The site on the DUF86 domain-containing protein posed a problem of mixed chemistry. Its helices displayed nonpolar side chains among charged ones, so a binder had to cover a greasy surface without burying charges that lacked partners.

Target sequence: MRPGKVSRRIVLDRLAMVEQLLARIRALPLENRETFFSDERNLDALESCLRRALEALLDVGRYILAKGFAIGVTEYKQIAVELQRVGVLSAEEGQILRIMAGYRNRMVHFYHEIGQEELYQIAQENLGDFHRIIAAYGRWMDEHPQALHDDL

Starting minibinder, 66 residues: MDEDSEEAREERFRFLVKAYLLIRQYAQRIGGSRKQFNRAFNKFYELYEKEGLDEESLQRFLESLR

Folding the sequences together gives this model.
């Protein structure tokens, strides 16, 4: 596989999905713990939106690696490793995304390796990590216009 | 804020992602085709590149799509 160009439109479309999912999370009654847990639908929505946001964010990285660097990656944690190695992410950003890949893997496993209190805490305290990775993707795109095209 | 700062660039990109989402949602609400969305976003992107944009400019752009 040889490197090609990354579609700005595909990246923006996937990141828009991340932002949409984050907006749904922030619309939950996160400011009142009792209210949040009083309705099981809140936890279900949080789990679904958070998992899908993590997958979309990581899939942007997989796309950049495949198209921009000719690197195929199947495991979510390896996406973060390779993005750091090729310079899309800094060392700190790579560590953040690897932790986020860990959240996604734990959320998919049977018997809830990630508990409801941890999910609530992520929603309260860690959604900013999404924006740090989004910013890193944007930085790479700004610095490498020759690697981009606007067709889908 | 310093226009050349990393923070300023990060905020501008996040704004671009938000604009993409809002224009897509608007196009979906009015039953617009993918091609209509792409043309609207391309027009927005040209304005974004020329003038820099803020929330007020985005809202005016969205209103112009009516």
């Amino acid at each position: 596989m040889r490197p090609g160009k990354v579609s700005r439109r595909i990246v923006l479309d996937r990141l828009a999905m991340v932002e949409q999912l984050l907006a749904r999370i922030r619309a939950l009654p996160l400011e009142n713990r009792e209210t949040f847990f009083s309705d099981e639908r809140n936890l279900d929505a949080l789990e679904s939106c958070l998992r899908r946001a993590l997958e979309a964010l990581l899939d942007v990285g997989r796309y950049i690696l495949a198209k921009g660097f000719a690197i195929g990656v199947t495991e979510y944690k390896q996406i973060a490793v390779e993005l750091q190695r090729v310079g899309v992410l800094s060392a700190e950003e790579g560590q953040i995304l690897r932790i986020m890949a860990g959240y996604r893997n734990r959320m998919v496993h049977f018997y809830h390796e990630i508990g409801q209190e941890e999910l609530y805490q992520i929603a309260q305290e860690n959604l900013g990590d999404f924006h740090r990775i989004i910013a890193a993707y944007g930085r790479w795109m700004d610095e490498h216009p020759q690697a981009l095209h606007d067709d889908l | 804020m310093d226009e050349d700062s990393e923070e300023a660039r990060e905020e501008r990109f996040r704004f671009l992602v938000k604009a993409y989402l809002l224009i897509r949602q608007y196009a979906q609400r009015i039953g617009g085709s993918r091609k209509q969305f792409n043309r609207a976003f391309n027009k927005f992107y040209e304005l974004y590149e020329k003038e820099g944009l803020d929330e007020e400019s985005l809202q005016r752009f969205l209103e112009s799509l009516r």

Nothing was measured in the lab: all structures and effects were computed. The binder initially lay with helix 1 across the site and helix 2 beside target R9 and L12. Each design was compared with the parent sequence, the best up to that point, and only improvements were carried forward. Residues belong to the binder unless labeled as the target's.

## Design 1

For binding to the target, D2->S with Y20->F was predicted to be detrimental. Position 2 made no lasting contact either way. In helix 1, Y20 had rested against target L12, D13 and A16. Phenylalanine, which lacks the hydroxyl, kept only the first two, and L21 lost touch with target E19.

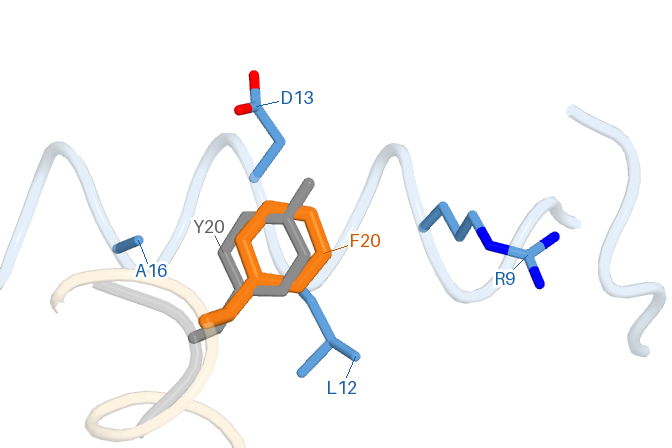
Y20->F beside target R9, L12, D13 and A16, with the old side chain gray, the new one orange and target residues blue. The close-ups each come from a single predicted structure, whose polar contacts are dashed; the text follows the consensus of the predictions, so the two can differ.

## Design 2

Modeled here were R14->M and V17->S, which appeared to impair binding severely. In helix 1, R14 had formed a salt bridge with target E19 and a hydrogen bond with target H131, while V17 had covered target L15. The variant could not be placed reliably, leaving the cause unresolved.

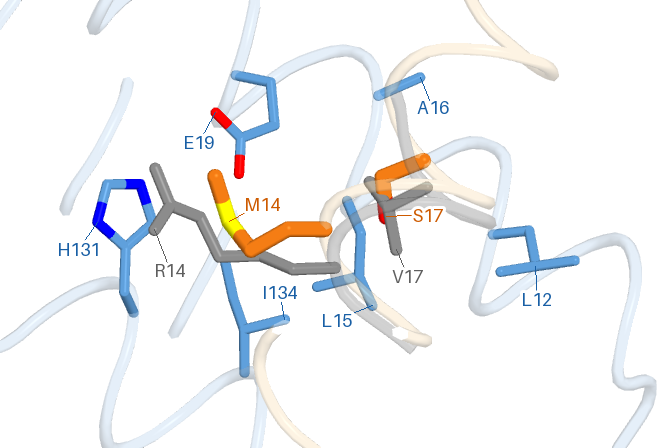
R14->M and V17->S near target L15, E19 and H131.

## Design 3

The variant carrying F13->P and L21->K showed a large loss in predicted affinity. F13 had nestled among target L12, L15, I134, G138 and M141, and L21 against target A16, E19 and Q20. No dependable arrangement emerged. Proline may have disrupted helix 1, and lysine put a charge in place of a nonpolar contact.

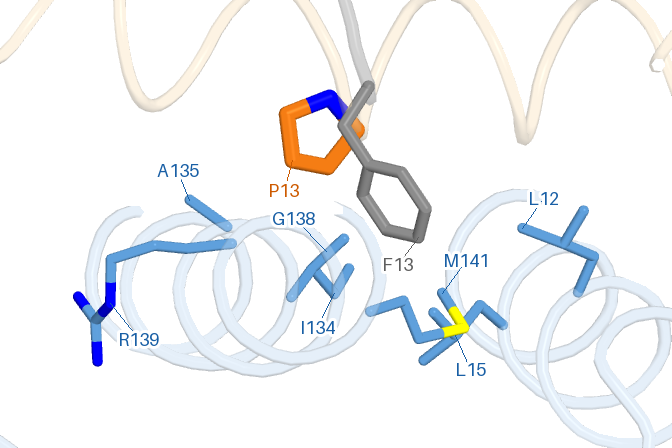
F13->P among target L12, L15, I134, G138 and M141.

## Design 4

With Y20->E and N38->Q, computed affinity fell far below that of the parent sequence. N38, in helix 2, had hydrogen-bonded to target R9. The new geometry was uncertain, but trading the Y20 ring for a negative charge near target D13 was plausibly unfavorable.

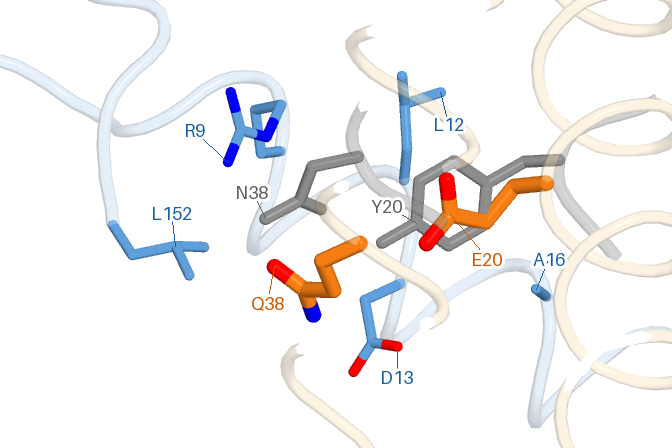
Y20->E and N38->Q near target R9, L12, D13 and A16.

## Design 5

F13->I with L16->A was predicted to be highly detrimental to binding. Both original side chains had reached target L12 from helix 1. Smaller ones may have left that nonpolar patch poorly covered, although there was no trustworthy complex to inspect.

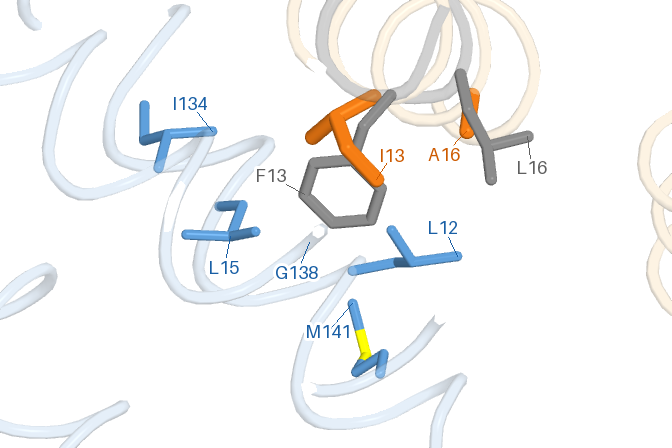
F13->I and L16->A near target L12, L15, I134 and M141.

## Design 6

In the model, R14->L with F41->Q appeared to leave binding about the same. L14 exchanged arginine's salt bridge and hydrogen bond for packing against target H131 and I134. In helix 2, Q41 gave up phenylalanine's contacts with target R9 and L12. A gain may have offset a loss, or both may have mattered little. Neither replacement was kept.

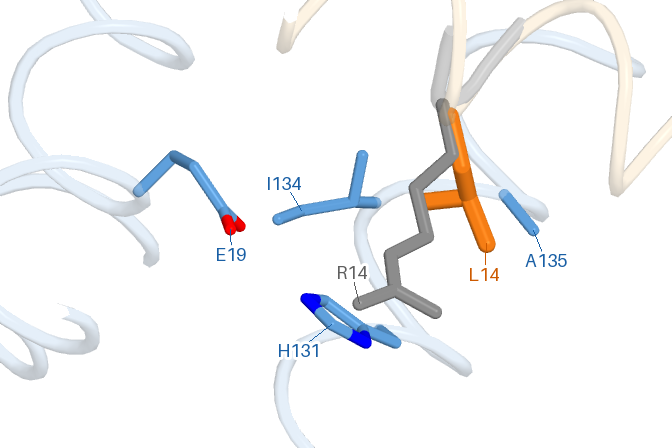
R14->L beside target E19, H131, I134 and A135.

## Design 7

Assessed against the target, R9->M with Q25->R gave a large loss in predicted affinity. In helix 1, binder R9 had made no persistent contact and Q25 had only grazed target Q20. These sparse contacts did not explain the result, and the variant's placement was uncertain.

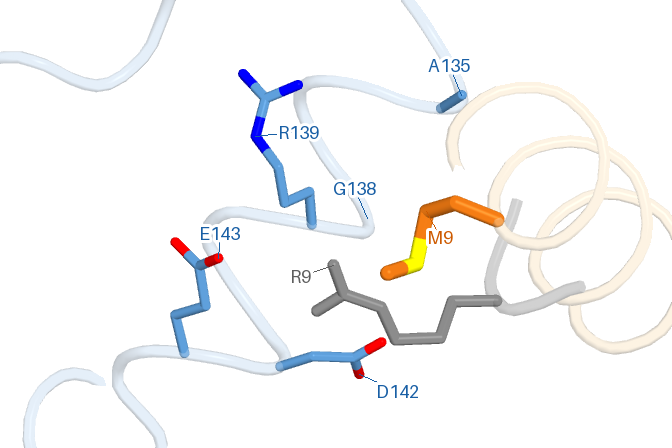
Binder R9->M near target R139, D142 and E143.

## Design 8

After V17->F and L21->I, expected affinity was greatly diminished. V17 had met target L15, and L21 target A16, E19 and Q20. No reliable complex was obtained, but a bulky ring or branching near the backbone may have fitted poorly between closely packed helices.

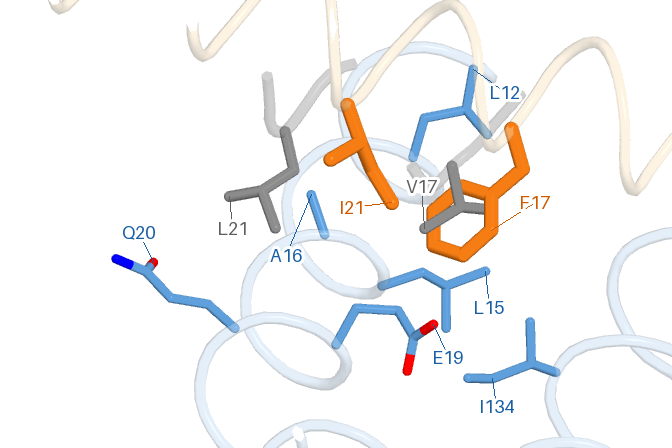
V17->F and L21->I facing target L15, A16, E19 and Q20.

## Design 9

For binding to the target, E10->D with F44->Y was predicted to be beneficial. The shorter acid in helix 1 still leaned on target A135, and position 44 in helix 2 had no stable target contact before or after. The contacts offered no clear reason for the gain. Both replacements entered the parent sequence.

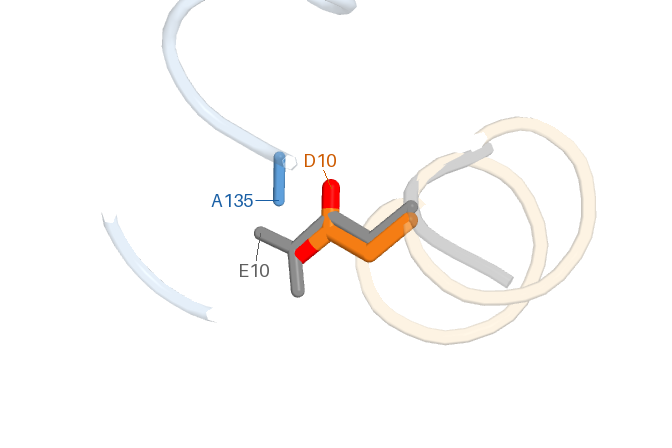
E10->D beside target A135.

## Design 10

This design modeled R14->L with Q59->K, which appeared to enhance binding greatly. In this parent sequence, R14 had touched and hydrogen-bonded to target H131 but lacked the salt bridge to target E19. Leucine lay against both target H131 and I134, plausibly extending the nonpolar interface. Position 59 in helix 3 made no steady contact. Elsewhere, Y45 gained target L152 and V17 lost target E19.

Unlike design 6, this one retained F41, which might explain the different outcome, though leucine's effect was not isolated. Both replacements were carried forward.

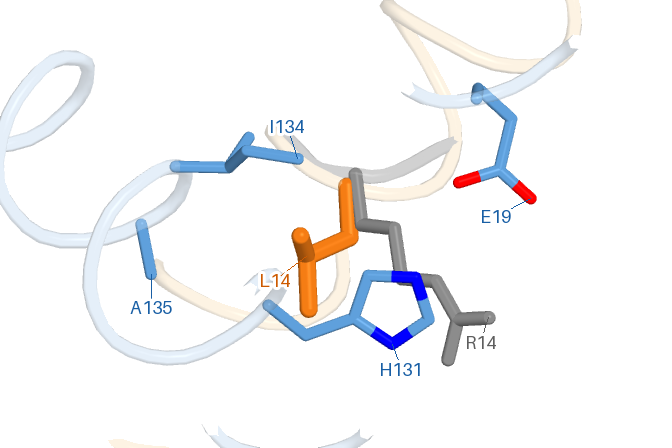
R14->L with target E19, H131, I134 and A135.

## Design 11

The variant with Y20->F and R66->K showed a loss in computed affinity. In the parent sequence, Y20 now hydrogen-bonded to target D13. Phenylalanine could not, and it also left target A16 while reaching target R9. Terminal position 66 had no lasting contact, making the missing hydroxyl the likelier cause.

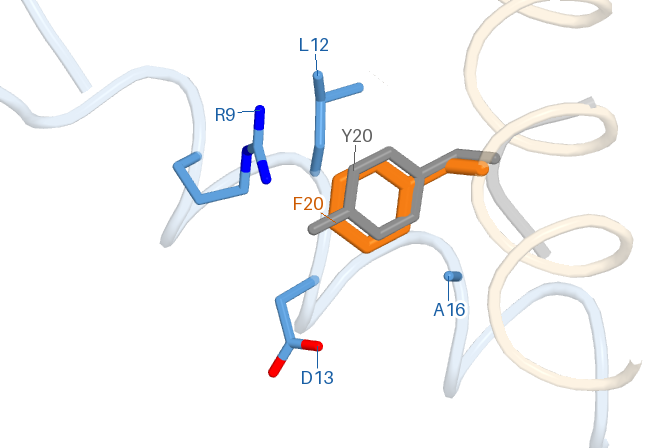
Y20->F near target R9, L12, D13 and A16.

## Design 12

With Y20->F and E49->K, predicted affinity diminished relative to the parent sequence. F20 again lost target A16 and the hydrogen bond to target D13, while F41 parted from target R9. Position 49 in helix 2 found no steady partner on the target with either charge.

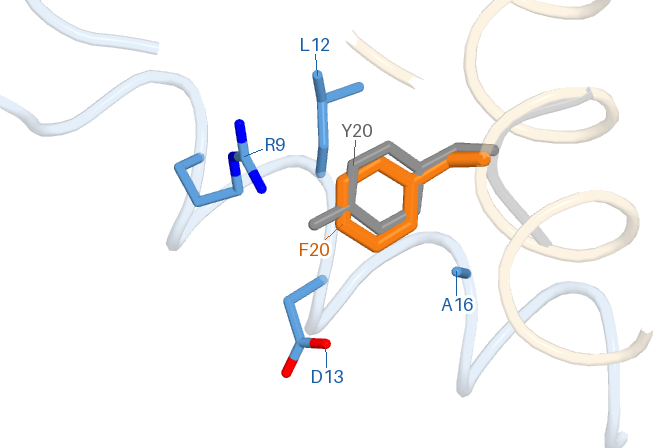
Y20->F alongside target R9, L12, D13 and A16.

## Design 13

Y20->F with G52->N was computed to be detrimental to binding. Loop position 52 did not engage the target. This time F20 preserved all of tyrosine's packing, including target A16, but the hydrogen bond disappeared, as did the contact of F41 with target R9. This suggested that the ring alone was insufficient.

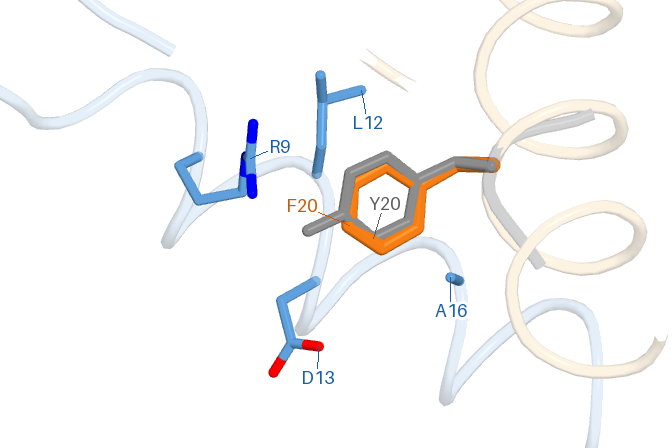
Y20->F facing target R9, L12, D13 and A16.

## Design 14

Modeled together, D10->A and Y20->F appeared to impair binding. A10 only brushed target A135, and F20 lacked the hydrogen bond to target D13. Binder R9 lost a salt bridge to target E143, and F41 moved from target R9 and L12 to target L152. New links from E6 to target R139 and from R24 to the backbone of target D13 apparently did not compensate.

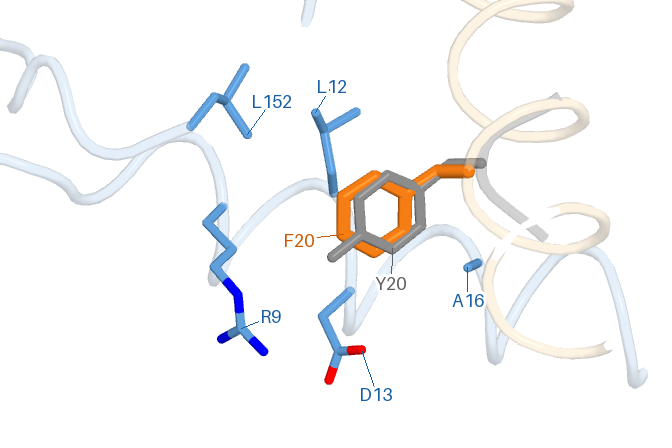
Y20->F with target R9, L12, D13, A16 and L152.

## Design 15

The variant combining F13->W and F41->A showed a large loss in predicted affinity. Tryptophan hydrogen-bonded to target D142 and the backbone of target G138 but abandoned target L15 and I134, suggesting a poorer fit for the larger ring. A41 no longer reached target R9 or L12. Y20 also lost packing against target D13 and A16, and Y45 traded target L152 for a hydrogen bond to target R8.

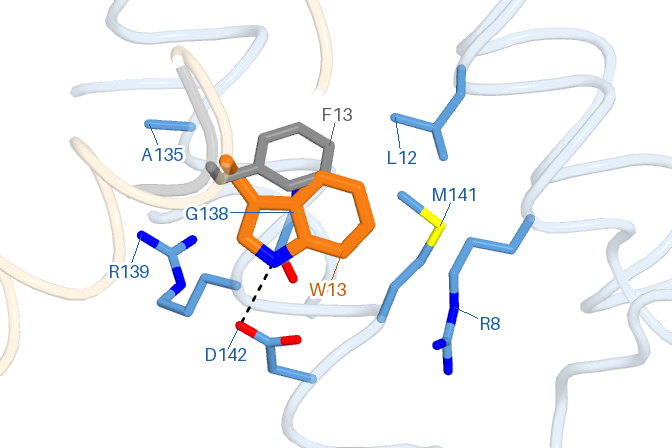
F13->W among target R8, L12, G138, M141 and D142.

## Design 16

After L14->N and Y45->F, modeled affinity dropped far below that of the parent sequence. Asparagine hydrogen-bonded to the backbone of target H131 but lost target I134. In helix 2, F45 left target L152 and merely skimmed target R8. Either loss of nonpolar contact could have contributed.

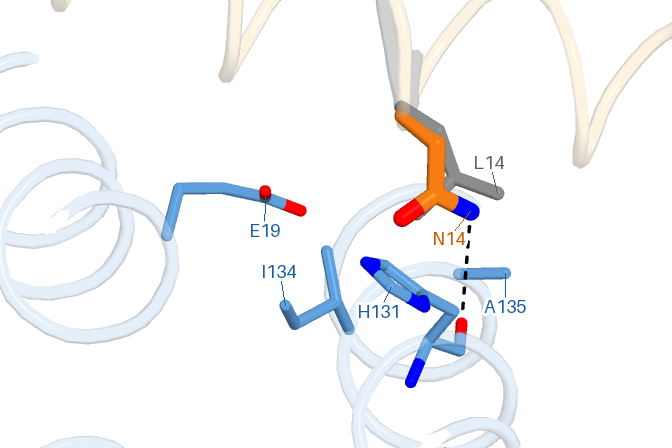
L14->N beside target E19, H131, I134 and A135.

## Overall best and design advice

Design 10 was the overall best, carrying E10->D, R14->L, F44->Y and Q59->K. It was predicted to bind far better than the start, with a confidently modeled interface.

Final sequence: MDEDSEEARDERFLFLVKAYLLIRQYAQRIGGSRKQFNRAFNKYYELYEKEGLDEESLKRFLESLR

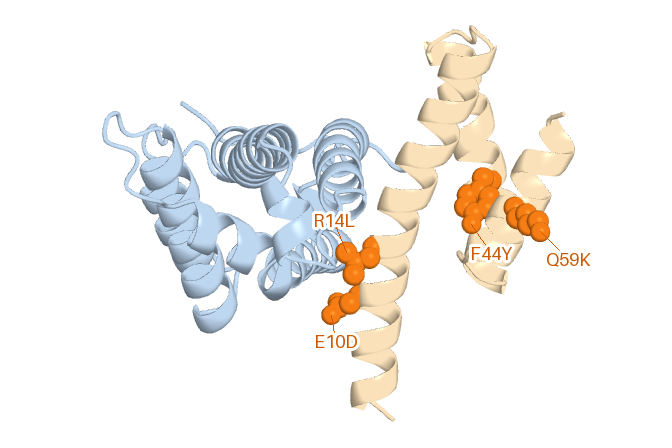
The whole final complex, with the target pale blue, the binder pale orange and side chains that differ from the start as orange spheres.

The predictions favored a nonpolar face on helix 1: F13 among target L12, L15, I134, G138 and M141, L14 against target H131 and I134, and L16, V17 and L21 alongside. At position 20 they favored tyrosine, probably because it could both pack and hydrogen-bond to target D13. Helix 2 added aromatic cover, with F41 on target R9 and L12 and Y45 on target L152. Polar partners met the surrounding charges: R24 and R34 for target D13, binder R9 for target E143, and N42 for target R9.

Because replacements came in pairs, individual preferences remained inferences. The predictions argued against removing the Y20 hydroxyl, replacing F13 with proline, isoleucine or tryptophan, reshaping V17 and L21, or giving up nonpolar packing for extra hydrogen bonds.